# Shaping a nanobody against a ribbon-helix-helix protein

The surface this nanobody covers is mostly helical, with hydrophobic side chains set among charged and polar ones and a short stretch of loop alongside. It belongs to a ribbon-helix-helix domain-containing protein from Ancylobacter.

Target sequence: MAKSINKHSIMVGERKTSISLEPEFFGAIKDIARRERMPLGALAQEIDANRNSGTNLSAAIRLYVLADLQRRLEV

Starting nanobody: EVQLVESGGGVVQPGRSLRLSCAASGFTIKNYGMSWVRQAPGKGLEWIGDINIFGKTNYNPSLKSLVTISRDDSTNTLYLQMNSLRAEDTAIYYCAKGRFLSATQLDLWGKGTLVTVSS

Predicted complex (target, then binder):
């Protein structure tokens, strides 16, 4: 069976944390970080600081990716 | 056309409450950070608060107990609820759109709506 999720350790602030994302979403968030000219960990930190407490970080990243795509479609 | 239009301003008595609306057209507000900012006569801009793409709100600590920001994604409208209004709350109130996740880079502003708190 093909692996459907990658577990990644990234620095979120001073904490090392694990996120679980499908390859498509991990690729998308890396592309966004590159476009914004920031390290992936810094982008993840900003998402973590801005997410609702009921939304885990991986879910918040997926929502961030969705919002980015929807914004780009509005152009 | 991309625009923000504030409404709901007017003259109110001290101690009363007021809800301001900000209707957005040409973009979907849930995909951007959105902000409320005010300017009292002869003063600079004062940030009131914002709501981000996750629905999380942040407020100016000096106003936190007095204001609530919300949005209605179905009507593409941002709201500012203000309670216990004081004369010092007299200002032009603006809504503004951020470029990204949060409202740190405001790139579109409405024309503002005047709130006058007067006895």
């Amino acid at each position: 069976m093909a692996k459907s999720i990658n577990k990644h350790s990234i620095m979120v602030g001073e904490r090392k944390t694990s996120i679980s994302l499908e390859p498509e979403f991990f690729g998308a968030i890396k592309d966004i970080a590159r476009r914004e000219r920031m390290p992936l960990g810094a982008l993840a930190q900003e998402i973590d600081a801005n997410r609702n407490s009921g939304t885990n970080l991986s879910a918040a990243i997926r929502l961030y990716v969705l919002a980015d795509l929807q914004r780009r479609l509005e152009v | 056309e991309v625009q923000l239009v504030e409404s709901g301003g007017g003259v109110v008595q001290p101690g009363r409450s007021l809800r301001l609306s900000c209707a957005a057209s040409g973009f979907t507000i849930k995909n951007y950070g959105m902000s409320w900012v005010r300017q009292a006569p002869g003063k600079g801009l004062e940030w009131i608060g914002d709501i981000n793409i996750f629905g999380k709100t942040n407020y100016n600590p000096s106003l936190k107990s007095l204001v609530t920001i919300s949005r209605d994604d179905s009507t593409n409208t941002l709201y500012l609820q203000m309670n216990s209004l004081r004369a010092e709350d007299t200002a032009i109130y603006y809504c503004a759109k951020g470029r990204f996740l949060s409202a740190t880079q405001l790139d579109l502003w409405g024309k503002g709506t005047l709130v006058t708190v007067s006895s």

All structures and outcomes here are computed predictions about the interface, not measurements. Residues are numbered sequentially along each chain, without an antibody numbering scheme. Mutations lie in the nanobody's binding loops, CDR1 to CDR3, and target residues are always labelled as such. Each step modifies the running best, initially the starting nanobody, and is compared with it.

## The CDR2 and CDR1 contacts

Problem: What does Ile53Leu do in CDR2?

Solution: Predicted binding is about the same, so Ile53 stays. Both side chains rest against target Tyr64, which suggests that this contact tolerates a change in branching at the same size.

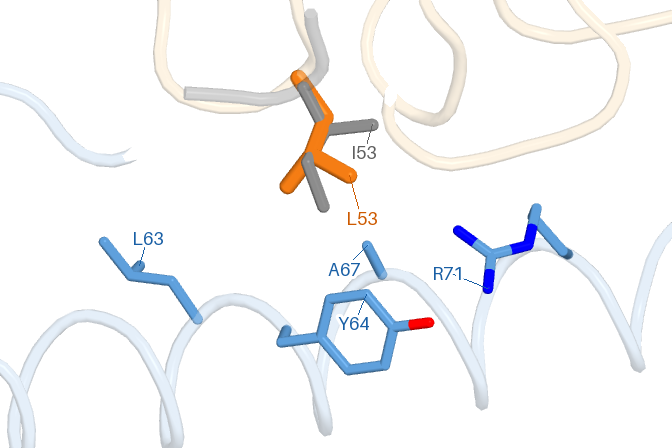
Ile53Leu near target Leu63, Tyr64, Ala67 and Arg71, with the old side chain gray, the new one orange and target residues blue. The close-ups each come from a single predicted structure, whose polar contacts are dashed; a bond that most other predictions lack is treated as absent in the text.

Problem: How does Phe54Leu fare next door?

Solution: It ranks worse. Phe54 lies against target Ile47, Asn50, Arg51, Ala60 and Leu63, and makes a backbone hydrogen bond to target Asn52. The variant cannot be placed reliably, but leucine plausibly covers this broad patch less well than an aromatic ring.

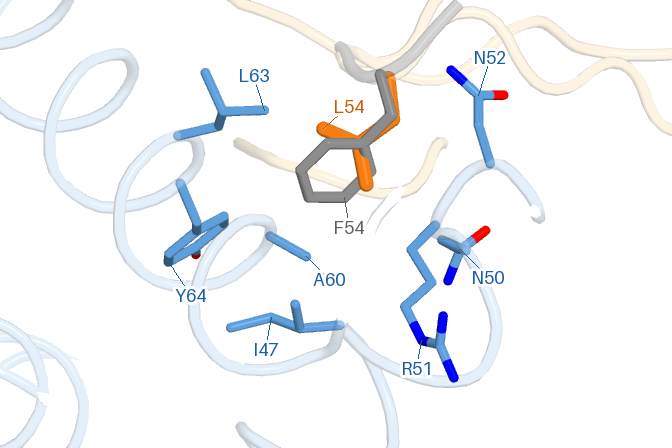
Phe54Leu among target Ile47, Asn50, Arg51, Ala60 and Leu63.

Problem: What follows from Tyr32Gln in CDR1?

Solution: It comes out level in the prediction and is not kept. Tyr32 leans on target Arg71 and hydrogen-bonds to target Glu74. Glutamine retains only the arginine contact, while Phe100 gains contact with target Tyr64, perhaps offsetting the loss.

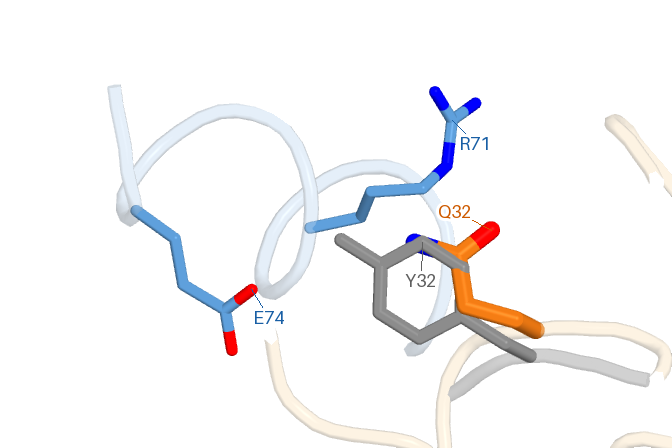
Tyr32Gln beside target Arg71 and Glu74.

Problem: What happens with Tyr32Glu/Phe54Ile, spanning both loops?

Solution: Predicted binding is far weaker, and no dependable binding pose emerges. Glutamate may be repelled by target Glu74, the tyrosine's former partner, while isoleucine may leave part of the Phe54 patch uncovered. Their effects cannot be separated.

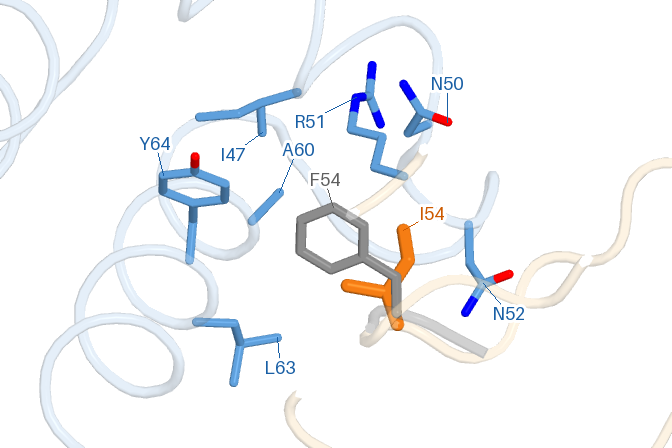
Phe54Ile, overlaid on the earlier design's pose, near target Ile47, Asn50, Arg51 and Leu63.

Problem: Does Lys30Tyr in CDR1 change the ranking?

Solution: It ranks about the same, and Lys30 stays. The lysine hydrogen-bonds to target Gln70, whereas tyrosine finds no lasting partner. Asn31 also loses its bond to target Gln70, so these polar contacts seem to contribute little.

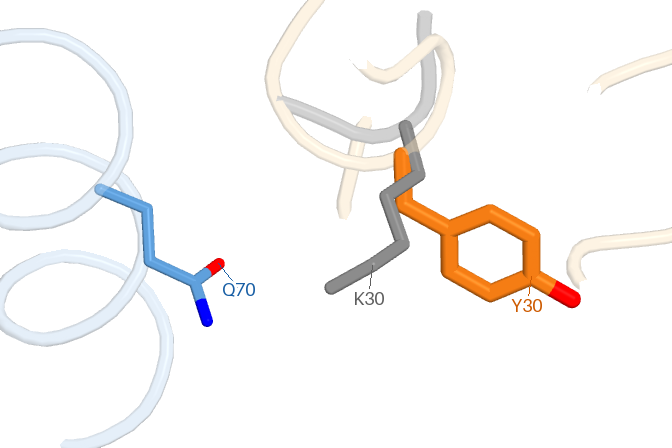
Lys30Tyr with target Gln70.

## CDR3 and the loops beside it

Problem: How does Asn52Leu/Phe100His, in CDR2 and CDR3, compare?

Solution: The pair comes out behind in the prediction. Beforehand, the nanobody's Asn52 hydrogen-bonds to the backbone of target Asn50, and Phe100 touches target Glu36. A leucine side chain cannot make that bond, and histidine is more polar than phenylalanine. The variant's placement is uncertain, and either mutation could be responsible.

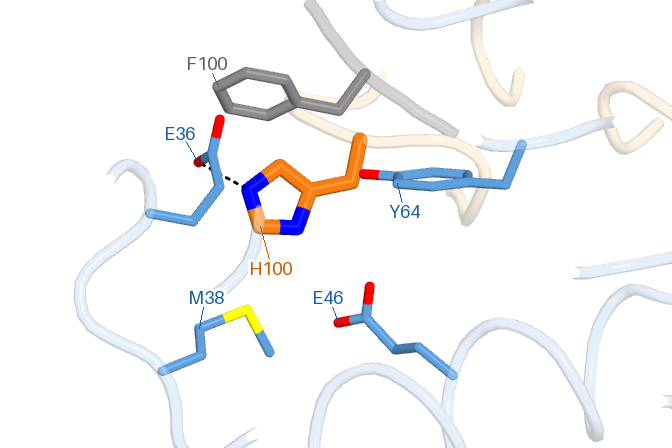
Phe100His near target Glu36, Met38, Glu46 and Tyr64.

Problem: What is the effect of Phe27Leu/Leu101Val, in CDR1 and CDR3?

Solution: Predicted binding is essentially unchanged, and neither mutation is kept. Residue 27 only grazes target Glu74 in either form. Leu101 reaches target Glu46, Ile47, Asn50 and Tyr64, of which the shorter valine retains Asn50 and Tyr64. A new salt bridge from Arg99 to target Glu36 may compensate.

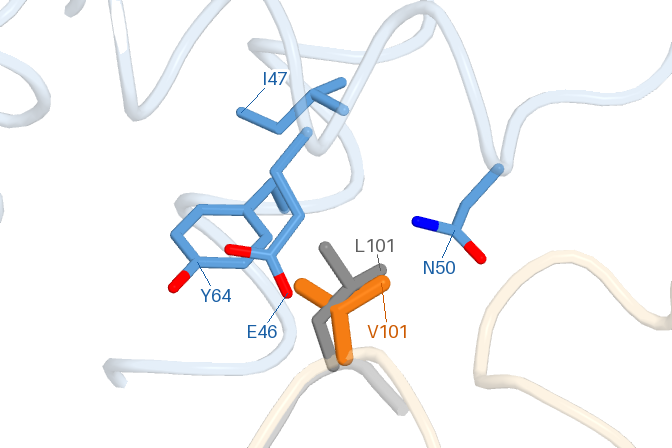
Leu101Val with target Glu46, Ile47, Asn50 and Tyr64.

Problem: What does Leu101Phe do at the same CDR3 site?

Solution: It is predicted to strengthen binding and joins the running best. Phenylalanine keeps the contacts with target Glu46, Asn50 and Tyr64 but gives up target Ile47. Since it adds no partner, the benefit may come from a flat ring fitting better against the target's tyrosine and asparagine.

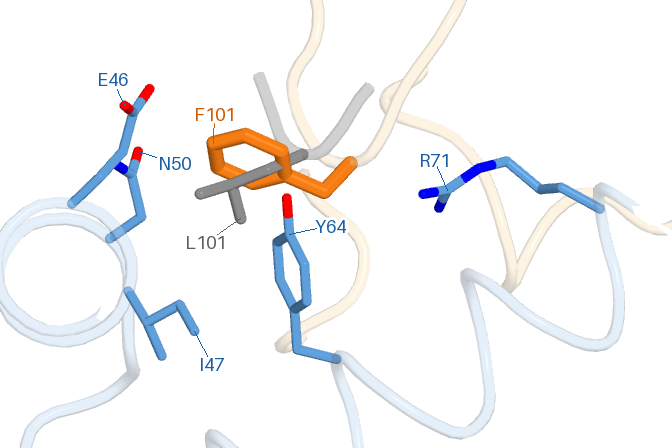
Leu101Phe near target Glu46, Ile47, Asn50 and Tyr64.

## Around the target helix from Leu63 to Glu74

Problem: With Phe101 in place, how does Asn31His in CDR1 fare?

Solution: It is strongly disfavored by the calculation. Asn31 sits against target Ala67, Gln70 and Arg71, with a hydrogen bond to the glutamine and a backbone hydrogen bond to the arginine. The histidine variant has no trustworthy pose, so the contacts do not explain the size of the drop.

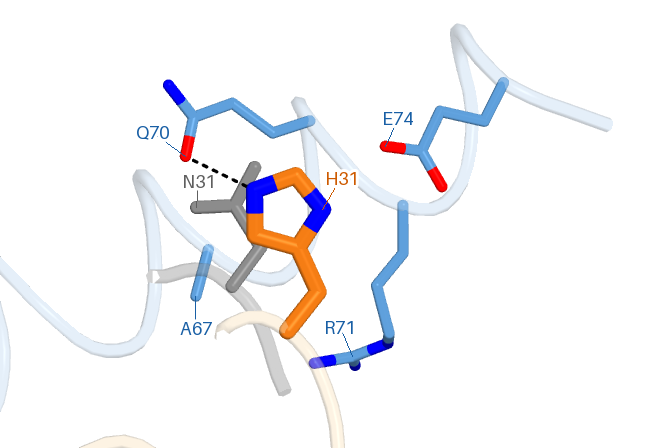
Asn31His beside target Ala67, Gln70, Arg71 and Glu74.

Problem: And what about Asn31Leu?

Solution: It ranks level with the running best, so Asn31 remains. Leucine preserves the packing and the backbone bond to target Arg71. The bond to target Gln70 disappears, as does the one from Tyr32 to target Glu74. Position 31 apparently does not need a polar side chain.

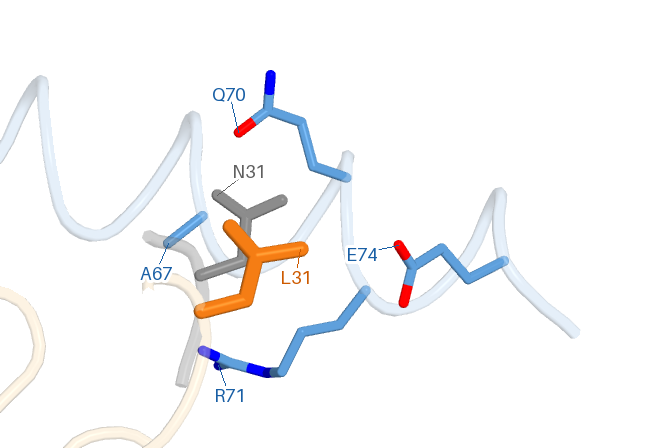
Asn31Leu with target Ala67, Gln70, Arg71 and Glu74.

Problem: What comes of Phe27Tyr/Gly55Tyr, in CDR1 and CDR2?

Solution: The pair ranks far worse. Phe27 and Gly55 merely brush target Glu74 and target Asn52, respectively, and the variant has no reliable placement. Replacing a flexible glycine with a bulky ring might disturb CDR2, but neither mutation is tested alone.

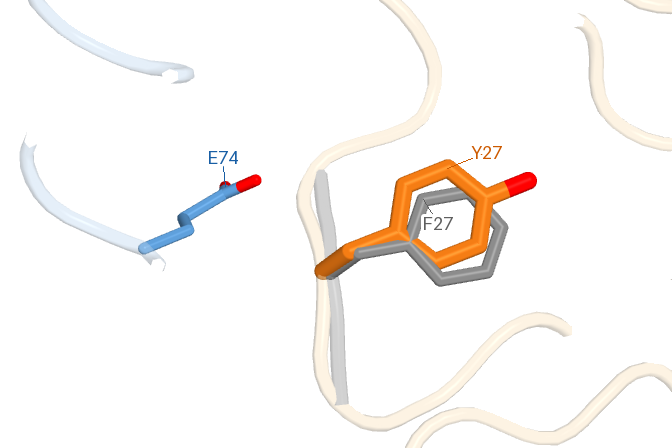
Phe27Tyr, overlaid on the earlier design's pose, beside target Glu74.

Problem: Where does Phe101Trp in CDR3 land?

Solution: It comes out ahead in the prediction and is carried forward. Tryptophan stays against target Asn50 and Tyr64 but loses target Glu46. Elsewhere, Phe100 meets target Tyr64, and Arg99 forms a salt bridge with target Glu36. Arg99 also approaches the like-charged target Arg71, to which Asn31 loses its backbone bond. The broader ring and the added CDR3 contacts presumably outweigh these costs.

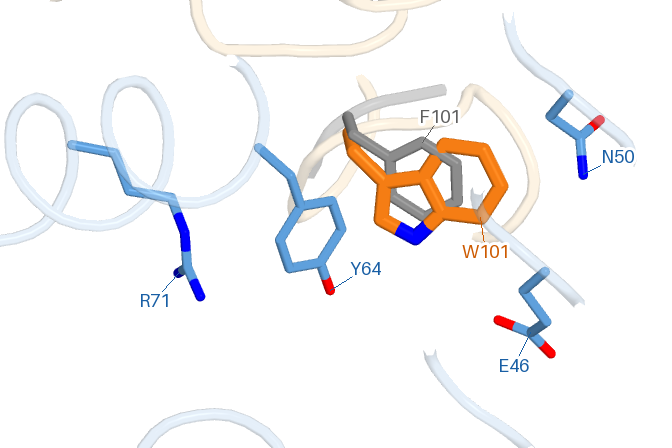
Phe101Trp among target Glu46, Asn50, Tyr64 and Arg71.

Problem: On the Trp101 design, what does Asn31Thr do?

Solution: It is predicted to weaken binding. Here Asn31 touches target Ala67 and hydrogen-bonds to target Gln70. Threonine lacks that bond, but contacts target Ala67, Gln70 and Arg71 and restores the backbone bond. The cost may lie elsewhere: Tyr32 loses its bond to target Glu74 and Arg99 its salt bridge, although Arg99 is also no longer close to target Arg71.

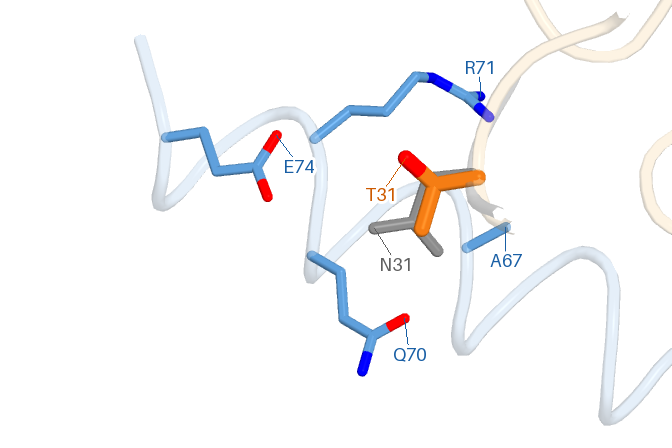
Asn31Thr near target Ala67, Gln70, Arg71 and Glu74.

Problem: How does the interface respond to Ile53Tyr in CDR2?

Solution: Predicted binding is much weaker, with no convincing pose. Ile53 rests on target Tyr64, where leucine serves about equally well. A larger, rigid ring with a polar tip may simply not fit the space.

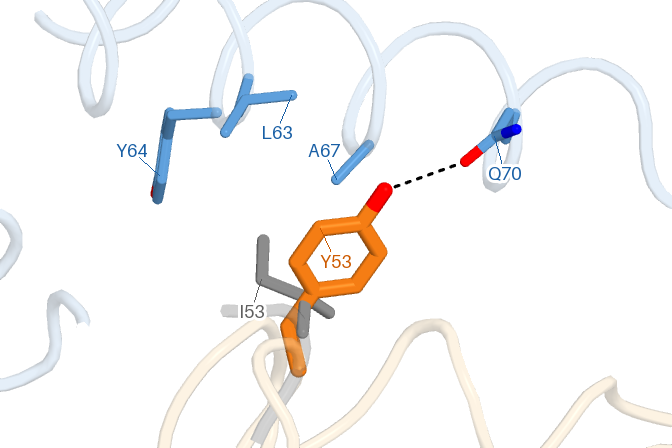
Ile53Tyr beside target Leu63, Tyr64, Ala67 and Gln70.

## The CDR1 side, near target Arg71 and Glu74

Problem: What is the result of Tyr32Asp?

Solution: It falls far behind in the prediction and cannot be positioned with confidence. Tyr32 contacts target Arg71 and hydrogen-bonds to target Glu74. Neutral glutamine is tolerated here, whereas both variants with an acid rank far worse, so repulsion from target Glu74 is a reasonable inference.

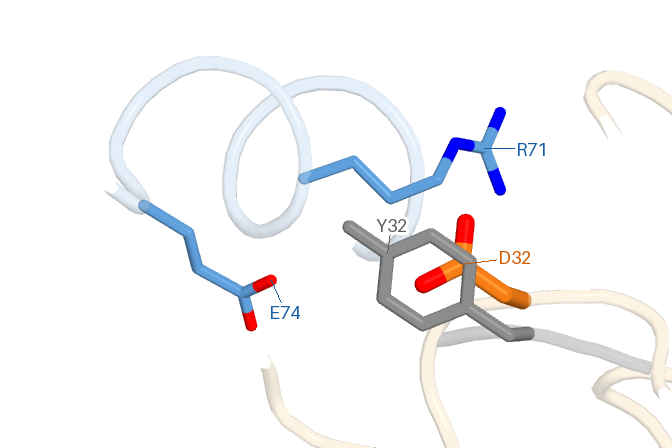
Tyr32Asp with target Arg71 and Glu74.

Problem: How does Phe27Arg compare with the running best?

Solution: It is favored by the calculation and is kept. Where phenylalanine hardly reaches target Glu74, arginine settles against it. A long, positive side chain probably suits this acidic spot, although no salt bridge is seen.

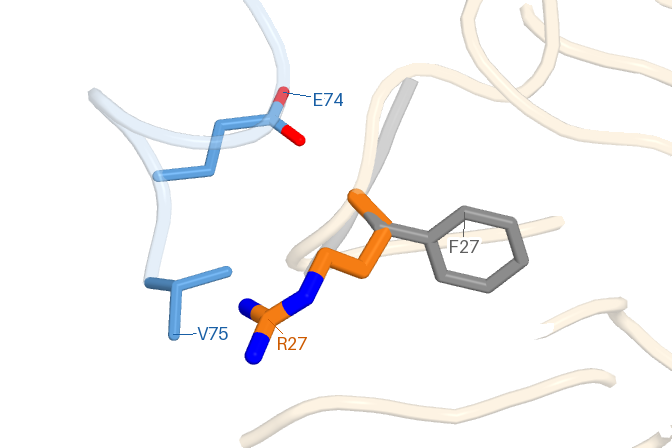
Phe27Arg near target Glu74 and Val75.

Problem: What does Asn31Trp/Phe100Gly do across CDR1 and CDR3?

Solution: The pair ranks better, and both mutations enter the running best. Trp31 keeps asparagine's packing against target Ala67 and Gln70, extends to target Leu66, and trades the hydrogen bond to target Gln70 for a backbone bond to target Arg71. Phe100, by now lying against target Tyr64, Ala67, Asp68 and Arg71, becomes a glycine that only skims the arginine.

Lys30 loses its bond to target Gln70, and Arg99 loses both its salt bridge and its closeness to target Arg71. Wider hydrophobic coverage and less repulsion could explain the gain, but neither mutation can be credited alone.

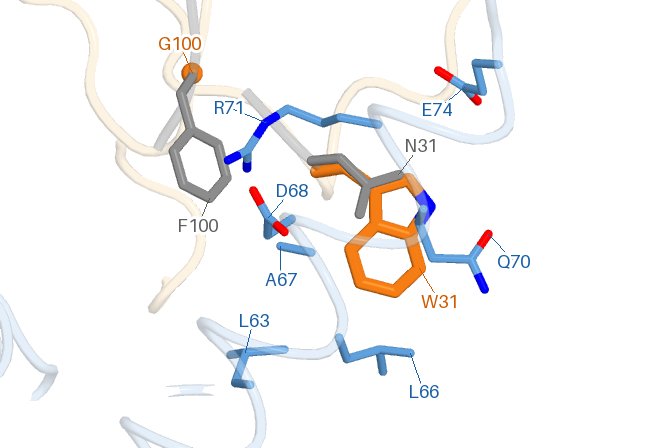
Asn31Trp/Phe100Gly along target Leu66, Ala67, Asp68, Gln70 and Arg71.

Problem: What changes with Thr28His/Gly55Thr, in CDR1 and CDR2?

Solution: The calculation shows no clear preference, so the running best stands. Histidine reproduces the backbone and side-chain hydrogen bonds of Thr28 to target Glu74. Thr55 turns a faint contact with target Asn52 into a hydrogen bond, which may do little more than replace a bond to water.

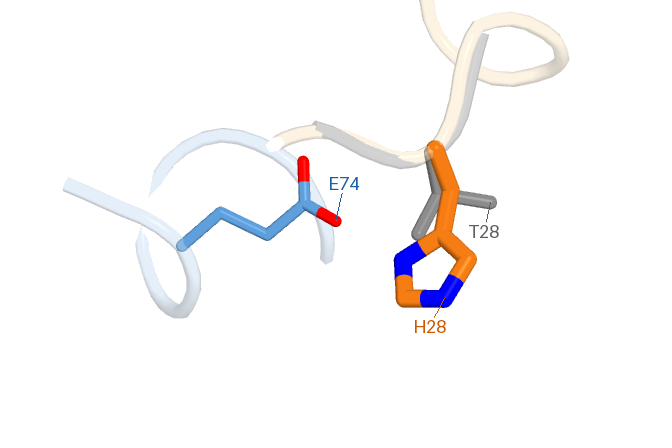
Thr28His beside target Glu74.

Problem: How does Tyr32Trp fare in CDR1?

Solution: Predicted binding holds about steady, and Tyr32 stays. Tryptophan likewise leans on target Arg71 and hydrogen-bonds to target Glu74, as befits another aromatic hydrogen-bond donor. Its extra contact with target Val75 brings no evident benefit.

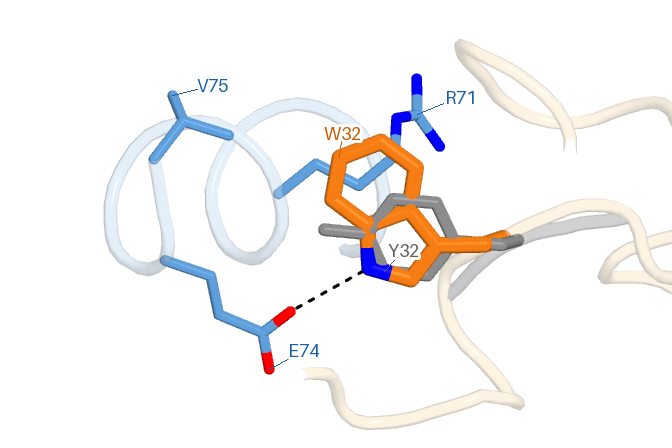
Tyr32Trp with target Arg71, Glu74 and Val75.

## The whole interface

The overall best design carries Phe27Arg/Asn31Trp/Phe100Gly/Leu101Trp. It ranks far better than the start, and its interface is predicted with confidence.

Final nanobody: EVQLVESGGGVVQPGRSLRLSCAASGRTIKWYGMSWVRQAPGKGLEWIGDINIFGKTNYNPSLKSLVTISRDDSTNTLYLQMNSLRAEDTAIYYCAKGRGWSATQLDLWGKGTLVTVSS

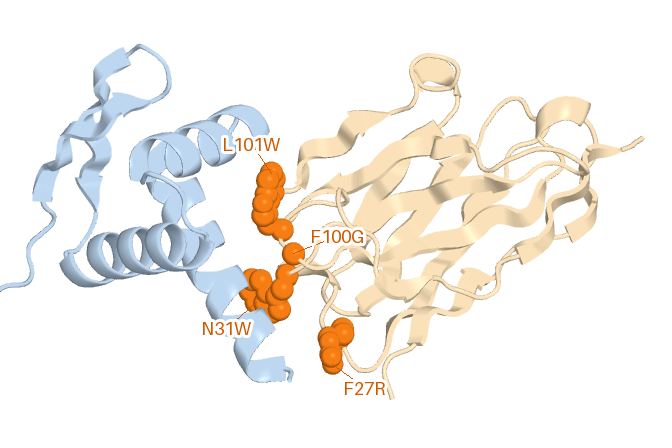
The final complex, with the target pale blue, the nanobody pale orange and the side chains that differ from the start as orange spheres.

The predictions favor large aromatic side chains at specific sites on this target. Phe54 covers the patch around target Ile47, Ala60 and Leu63, and Trp101 lies against target Asn50 and Tyr64. Trp31 spans target Leu66, Ala67 and Gln70, though its support comes only in combination with Gly100. Position 53, which ends up against target Ala67, suits a medium-sized aliphatic residue.

Around target Glu74, the calculation favors arginine at 27 and accepts hydrogen-bond donors at 28 and 32. In CDR2, the nanobody's Asn52 and Lys56 supply polar side chains that bond to the backbone of target Asn50 and Ala49, respectively, although neither is tested alone.

The predictions argue against an acid at 32, a smaller aliphatic residue at 54, tyrosine at 53, and histidine or threonine at 31. Asn52Leu/Phe100His and Phe27Tyr/Gly55Tyr are disfavored as pairs. An added contact does not by itself strengthen predicted binding, which appears to depend more on matching the target's local shape and charge.